# A nanobody against a DUF4178 protein

The target was a DUF4178 domain-containing protein from *Caenorhabditis tropicalis*, possibly a single domain of it.

Target sequence: MVMIIRRYDIPISYRWYEIVMEIDVQSHVRKIYLDSALVIEDNAYKLIDRRIDIEGKKVLIADCSEKLDYVVTVDDKPLAAHIEDHSKIYSTWEVTLPGGAKTKVVANRKSELETVYFRGKKLPGLTRTSILSGFWKLEWSYQEVEFKIEFRLEGTWSETLVMNKCIVPQFKPSTG

Starting nanobody, numbered sequentially rather than by an antibody scheme: EVQLVESGGGLVQAGGSLRLSCVASGIDSIPKFPAWYRQPPGNERDWVATIYGRRPLYADSVKGRFTVSRDNAKNTLYLQMNSLEPEDTATYYCWDYSTDIWGQGTLVTVSS

A model of the two together, with the target as the first chain:
């Protein structure tokens, strides 16, 4: 049995959703999951576009005229372009908590530079601490893990997430 | 080294047409999912059009006026722009999402 697996990470505001498409090459059965829940089961060779609504956004899974190759769009914008536009507003990191659970840290660059979403929720009461001119930090803890986002404005804006003194690379979403 | 080079920009009167080209070099074919973006003066870059295989996709603001196409033999992506309006004035960029490479841009100015 040969399975093709495609993963799509869909950002909508401060939340990230995962679409997983599994295709059994022998049977031609296609299964599409949203955050691990099966939402569509059909025939991969029928070339039928499928729509999933997520938080009022139209997510379309569309044939791109190559066998078993697909494009995903969000409100008619290709997923890669949607992610690029999202990254102008939000910075995203993925961390592994004690016990192995993975979660997201999302920082909003556009509204208030101190707005942070952790585990899908806005962190309350964060107060930035100025380190130097053009250099600030936000700190919080969760389950005895220490988190810090350092912001730096030196010609351009940059952010660095630190978890227990280790730098966390920015999240690298899958686009198929 | 992969490079994307745009050409075909210029000054055109409202209602006119232009055809932009984006030539990919340093690879054997154009990217699988190339895109056109534009940056109006004083604003951020906005997505304009993408072609996935034979399926073109357009921003609402350009549907029916712009056509994206590709010539794989020439490693070239095209943007045919018809019925141009002053609001289409921008620097137009070609983008390859797989390598995250942008071209240098070509200026389109639409006068009234």
């Amino acid at each position: 049995m040969v399975m093709i697996i495609r993963r799509y990470d869909i950002p909508i505001s401060y939340r990230w959703y995962e679409i997983v498409m599994e295709i059994d090459v022998q049977s031609h059965v296609r299964k599409i999951y949203l955050d691990s829940a099966l939402v569509i089961e059909d025939n991969a060779y029928k070339l039928i576009d499928r729509r999933i609504d997520i938080e009022g956004k139209k997510v379309l899974i569309a044939d791109c005229s190559e066998k078993l190759d697909y494009v995903v769009t969000v409100d008619d914008k290709p997923l890669a372009a949607h992610i690029e536009d999202h990254s102008k507003i939000y910075s995203t990191w993925e961390v592994t908590l004690p016990g192995g659970a993975k979660t997201k840290v999302v920082a909003n660059r556009k509204s208030e530079l101190e707005t942070v979403y952790f585990r899908g929720k806005k962190l309350p009461g964060l107060t930035r601490t100025s380190i130097l001119s053009g250099f600030w930090k936000l700190e919080w803890s969760y389950q005895e893990v220490e988190f810090k986002i350092e912001f730096r404005l030196e010609g351009t804006w940059s952010e660095t997430l630190v978890m227990n003194k280790c730098i966390v690379p920015q999240f690298k979403p899958s686009t198929g | 080294e992969v490079q994307l080079v745009e050409s075909g920009g210029g000054l055109v009167q409202a209602g006119g047409s232009l055809r932009l080209s984006c030539v990919a070099s340093g690879i054997d074919s154009i990217p699988k999912f190339p895109a056109w973006y534009r940056q109006p003066p004083g604003n951020e870059r906005d997505w304009v059009a993408t072609i996935y295989g034979r399926r073109p996709l357009y921003a609402d603001s350009v549907k029916g006026r712009f056509t994206v196409s590709r010539d794989n033999a020439k490693n070239t992506l095209y943007l045919q722009m018809n019925s141009l309006e002053p609001e289409d004035t921008a620097t137009y960029y070609c983008w390859d999402y797989s390598t995250d490479i942008w071209g240098q841009g070509t200026l389109v100015t639409v006068s009234s």

All structures, and all gains or losses in binding, were computed rather than measured.

## CDR2 and the target surface around C64

The first mutant carried P56T in the nanobody's CDR2. The starting design could not be placed reliably on the target, so no partners could be assigned to P56. The mutation was computed to be favorable, and this mutant became the template, the best design so far and the basis for further mutations. T56 made no lasting contact with the target. Any benefit was probably indirect, since removing proline's ring frees the backbone and may have let the loop settle.

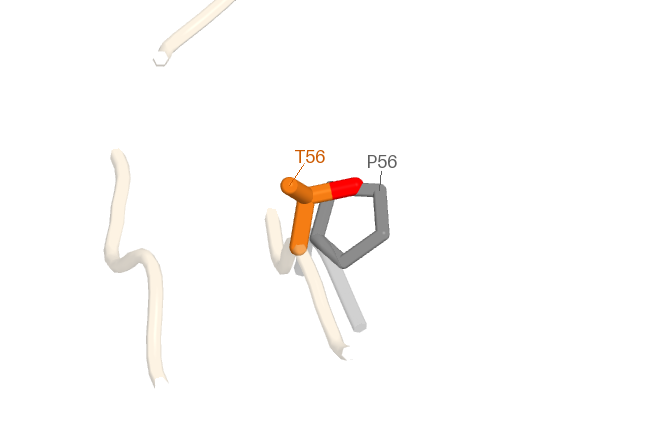
P56T, with the old side chain in gray and the new one in orange; target residues, blue in these close-ups, are too distant to appear here. These views use one predicted model apiece and draw its polar contacts as dashes; the discussion ignores those that don't recur across predictions.

In the same loop, G53 only grazed the target's C64. Replacing it with methionine, G53M, was predicted to diminish binding. The mutant had no well-defined position on the target, and glycine was retained. Glycine can adopt backbone angles that strain other residues, and the loop may have depended on that freedom.

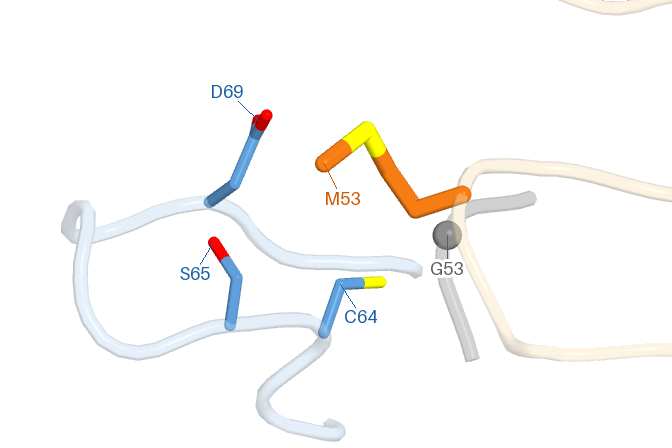
G53M beside target residues C64, S65 and D69.

G53W put an indole ring at the same point of glancing contact with C64. Predicted binding was greatly reduced, and again no dependable complex emerged. The result suggested that the loop either needed glycine's flexibility or had little room for a side chain.

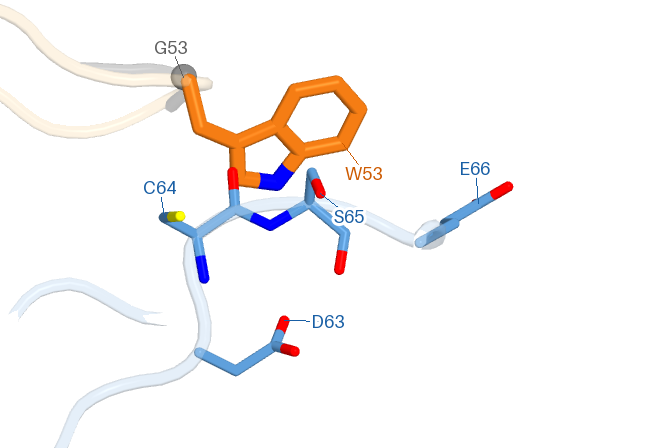
G53W laid onto the template's pose, with target residues D63, C64, S65 and E66.

The next mutant combined R54Q and R55P in CDR2 with W95D in CDR3. R54 had formed a salt bridge with the target's D63, packed against its C64 and shared a backbone-to-backbone hydrogen bond with that cysteine. R55 had paired with target D49, lain along A62, D63 and C64, and hydrogen-bonded to the D63 backbone. W95 had rested on target A80. The combination was predicted to be severely damaging, and the binding mode became uncertain. Taking two positive charges away from an acidic patch was a plausible cause, but the proline or the lost tryptophan could also have contributed.

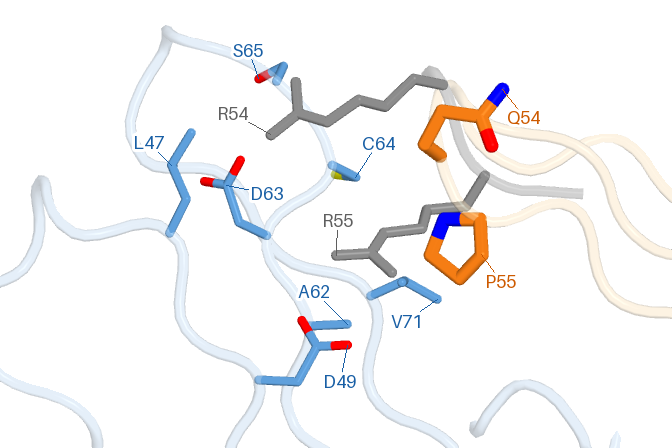
R54Q and R55P laid onto the template's pose, with target residues L47, D49, A62, D63, C64, S65 and V71.

F33L in CDR1 was tried together with Y52K and R55A in CDR2. F33 had no steady partner, Y52 had packed against the target's C64 and V71, and R55 had linked target D49 to the stretch from A62 to C64. This set was computed to be highly unfavorable, with no reliable placement of the nanobody. Lysine is a poor substitute for a ring on a nonpolar surface and alanine cannot form a salt bridge, although the individual effects could not be separated.

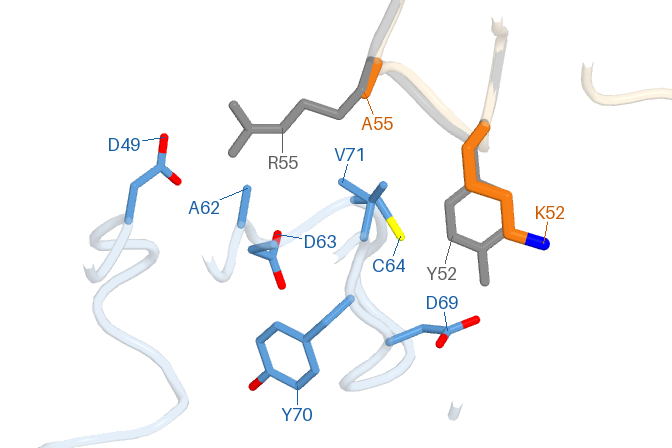
Y52K and R55A laid onto the template's pose, with target residues D49, A62, D63, C64, D69, Y70 and V71.

R55H altered only the arginine that bridged to target D49 and ran along A62 to C64. It was predicted to diminish binding sharply, leaving the complex ill defined. Histidine is shorter than arginine and mostly uncharged at neutral pH, so it probably could not reach both the acid and the neighboring backbone. This mutant showed that R55 mattered in its own right.

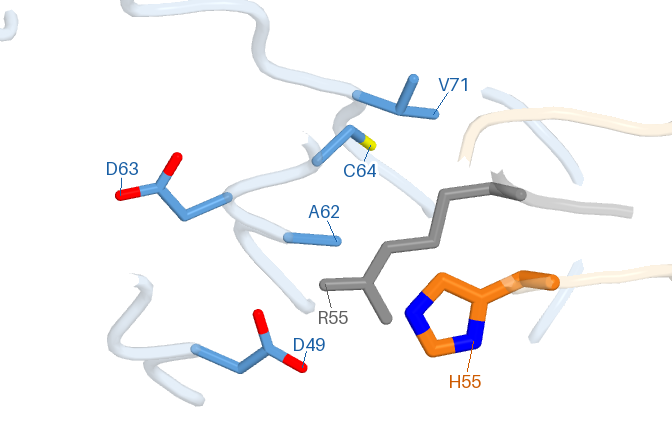
R55H with target residues D49, A62, D63, C64 and V71.

Earlier in CDR2, T50 sat against the target's P78 and was the site of T50R. Predicted binding was much reduced, and no convincing pose remained. A long, charged side chain presumably fitted badly where a compact one had met the proline ring. The template still carried P56T alone.

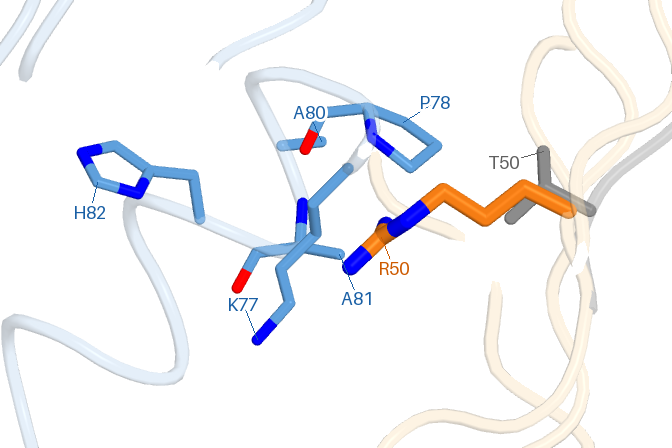
T50R laid onto the template's pose, with target residues K77, P78, A80, A81 and H82.

## CDR1, CDR3 and the target's C-terminal tail

F33E exchanged a CDR1 phenylalanine that had no persistent target contact for an acid. The mutation was predicted to boost binding greatly and was carried forward. E33 formed a hydrogen bond with T175 in the target's tail. Elsewhere, the nanobody's R55 gained a salt bridge with target D63, while its W95 and Y97 picked up packing against target E84 and I83, respectively. Such scattered gains suggested that the whole nanobody sat better, so the new hydrogen bond was probably only part of the explanation.

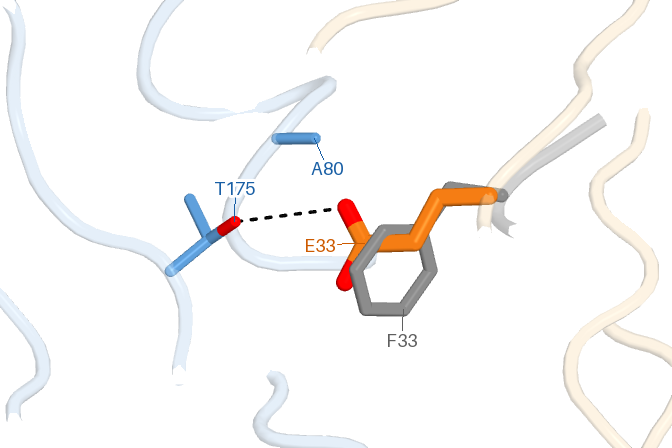
F33E with target residues A80 and T175.

In CDR3, Y97 now packed against the target's A80, I83, K172, P173 and T175, and made hydrogen bonds involving the backbone with K172 and P173. Y97H was computed to be unfavorable and was dropped. H97 kept only the packing on A80 and T175. The nanobody's E33 lost its bond to T175 and its W95 left E84, which new contacts from framework E44 and D46 to target K88 evidently did not offset. Histidine may have been too short to engage the tail's backbone.

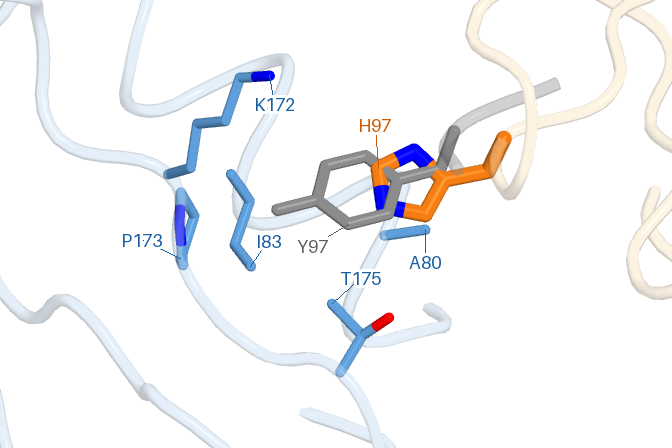
Y97H with target residues A80, I83, K172, P173 and T175.

## CDR2 along the target's strands

G53L revisited the glycine that brushed target C64, now in the template containing E33. It was predicted to be very damaging. L53 barely reached the target's C64 and S65, so the added bulk bought almost no packing. As with methionine and tryptophan, a disturbed loop shape was the likely cost.

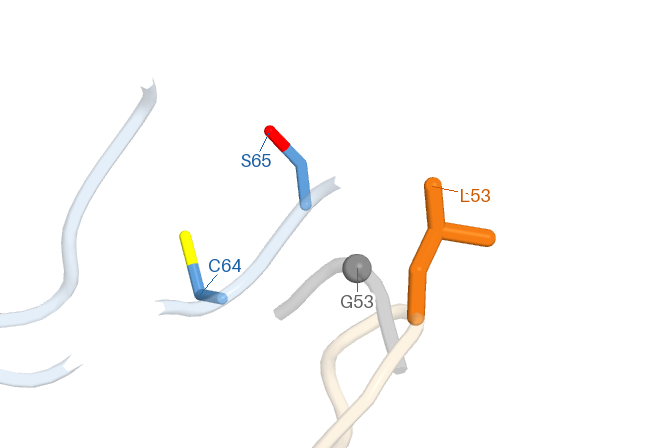
G53L beside target residues C64 and S65.

L57F enlarged a CDR2 side chain that had touched only the target's P78. Predicted binding was improved, and the mutation entered the template. F57 kept P78 and extended to V71 and T73 on a target strand, although the nanobody's Y97 no longer packed on P173. The broad, flat ring probably covered a largely nonpolar patch that leucine had only partly filled.

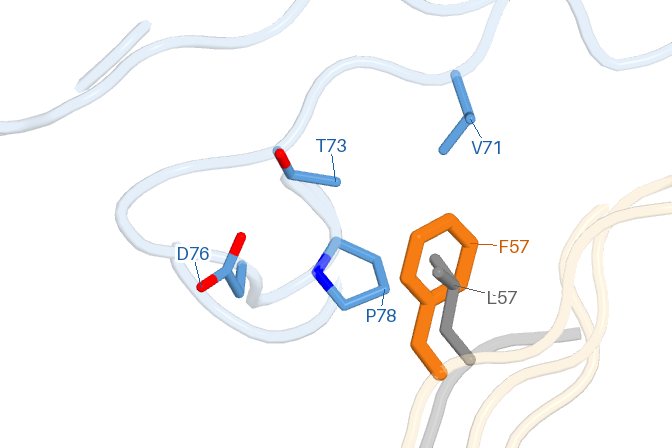
L57F with target residues V71, T73, D76 and P78.

Y52F, R54W and Y97K were then introduced together. Y52 had packed on the target's C64, D69 and V71 and hydrogen-bonded to D69. R54 had held its salt bridge with target D63 and its contacts with C64, while Y97 had lain against A80 and the tail. The triple mutant was predicted to be advantageous and became the template.

F52 gave up the hydrogen bond but added packing on target Y70. W54 spread across target residues D63 to E66, kept the backbone pairing with C64 and bonded to the D63 backbone. K97 hydrogen-bonded to the backbone of target T175, and framework E44 and D46 engaged target K88. In exchange, the nanobody lost both salt bridges to D63 and the packing of W95 and W102 on E84. Wider aromatic coverage may have outweighed these losses, though no single mutation could be credited.

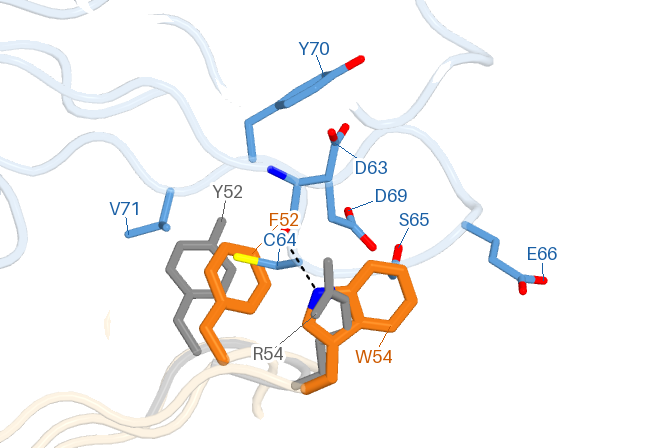
R54W and Y52F with target residues D63, C64, S65, E66, D69, Y70 and V71.

## Contacts shared between the CDR loops

Another mutant joined R55I to K97H and D100E. R55 still paired with target D49, packed on A62 and C64 and bonded to the D63 backbone. K97 held the backbone of target T175, and D100 in CDR3 had no stable partner. The combination was computed to be strongly unfavorable. I55 touched only C64, and neighboring W54 lost its hold on D63 and its backbone bond to C64. H97 contacted target A80 and T175, while E100 just grazed K172. Given the R55H result, losing the arginine was probably a major cause.

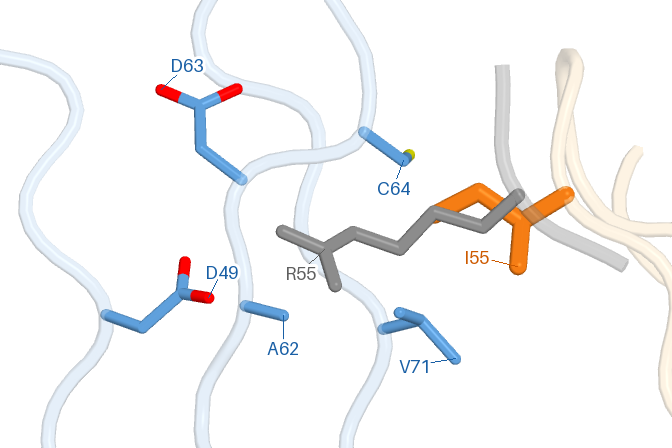
R55I with target residues D49, A62, D63, C64 and V71.

K97H was also tried alone, replacing the lysine that bonded to the target's T175 backbone. Predicted binding was reduced, though less than in the preceding triple mutant. H97 packed on target A80 and still hydrogen-bonded to T175, but no longer to its backbone. The contacts did not clearly explain the loss, although histidine had now fared worse than both of the longer residues at this position.

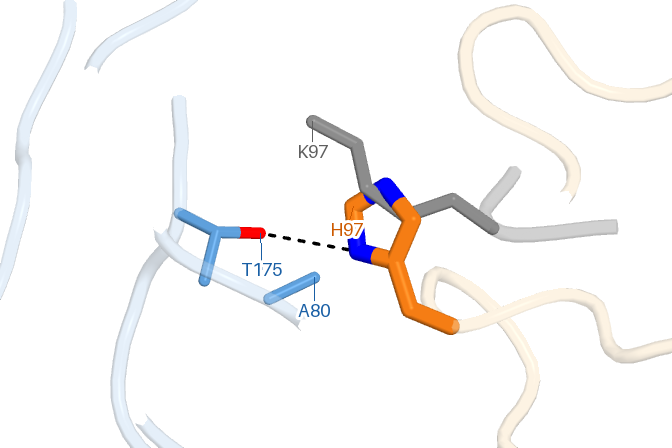
K97H with target residues A80 and T175.

F52Y, G53V and D100P were applied to the same template. F52 had packed on the target's C64, D69, Y70 and V71, G53 had skimmed C64, and D100 had made no steady contact. Together they were predicted to diminish binding substantially. Y52 lost D69, V53 pressed against C64, and P100 found no partner. The nanobody's W54 also came away from target D63, and its Y37 from E84. Valine was a likely contributor, since every replacement of G53 had fared badly, but its effect was not isolated.

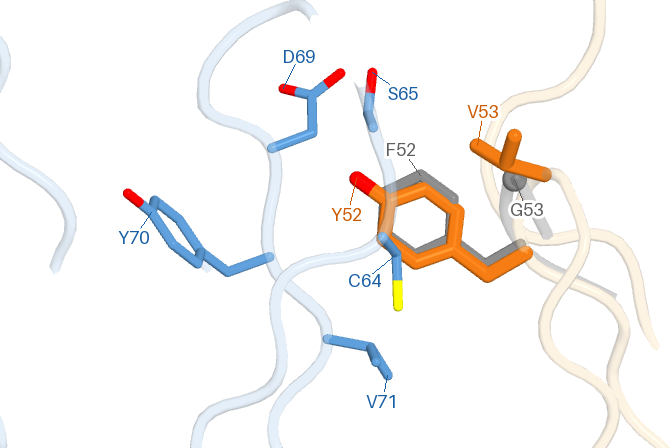
F52Y and G53V with target residues C64, S65, D69, Y70 and V71.

F52Y was then combined with K32H and E33I in CDR1. K32 had formed a salt bridge with target D69, E33 had lightly touched V71 and P78, and F52 had covered C64 and D69 to V71. These mutations were predicted to be damaging and were not kept. Neither H32 nor I33 maintained a target contact, and Y52 retained only C64 and V71. The loss of both contacts with D69 offered a plausible reason, though removing the glutamate may also have mattered.

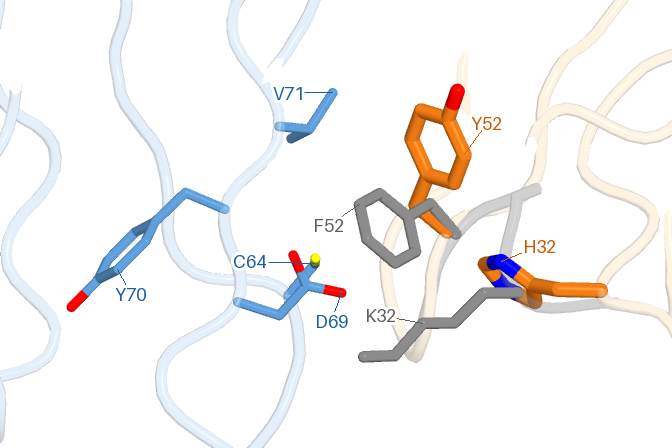
F52Y and K32H with target residues C64, D69, Y70 and V71.

## What the target wants from a binder

The best design carried F33E, Y52F, R54W, P56T, L57F and Y97K. It had a well-defined modelled interface, and its predicted binding was greatly improved over the start.

Final nanobody: EVQLVESGGGLVQAGGSLRLSCVASGIDSIPKEPAWYRQPPGNERDWVATIFGWRTFYADSVKGRFTVSRDNAKNTLYLQMNSLEPEDTATYYCWDKSTDIWGQGTLVTVSS

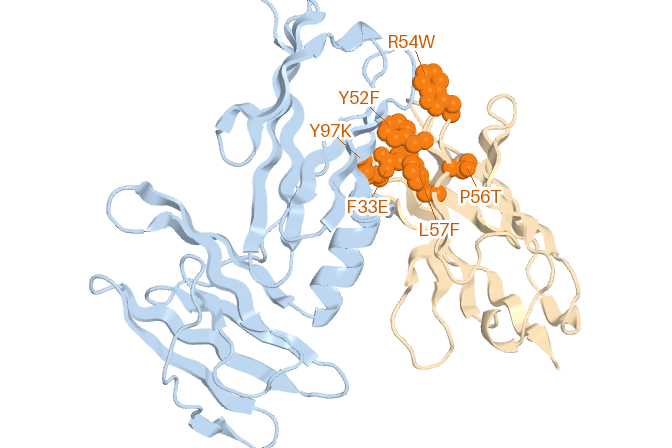
The final complex, with the target in pale blue, the nanobody in pale orange and the side chains that differ from the start as orange spheres.

The predictions favored an interface built around CDR2. Arginine at position 55 reached the target's D49 and D63 backbone, and glycine at 53 appeared to preserve the loop's shape. Aromatic rings at 52, 54 and 57 covered the target from D63 to E66, from D69 to V71, and at T73 and P78, although only F57 was tested alone. Threonine suited position 50 better than arginine, and position 56 better than proline.

Outside CDR2, the predictions favored glutamate over phenylalanine at 33, and a long residue at 97 able to bond to the backbone of the target's tail. K32 paired with target D69, and W95 rested on A80. The framework also contributed in the model, though it was never varied: W47 lay on target K77, P78 and A81, Y37 met E84, and E44, R45 and D46 gathered around K88. The changes to avoid were a side chain at 53, loss of the arginine at 55, a long charged residue at 50 and histidine at 97.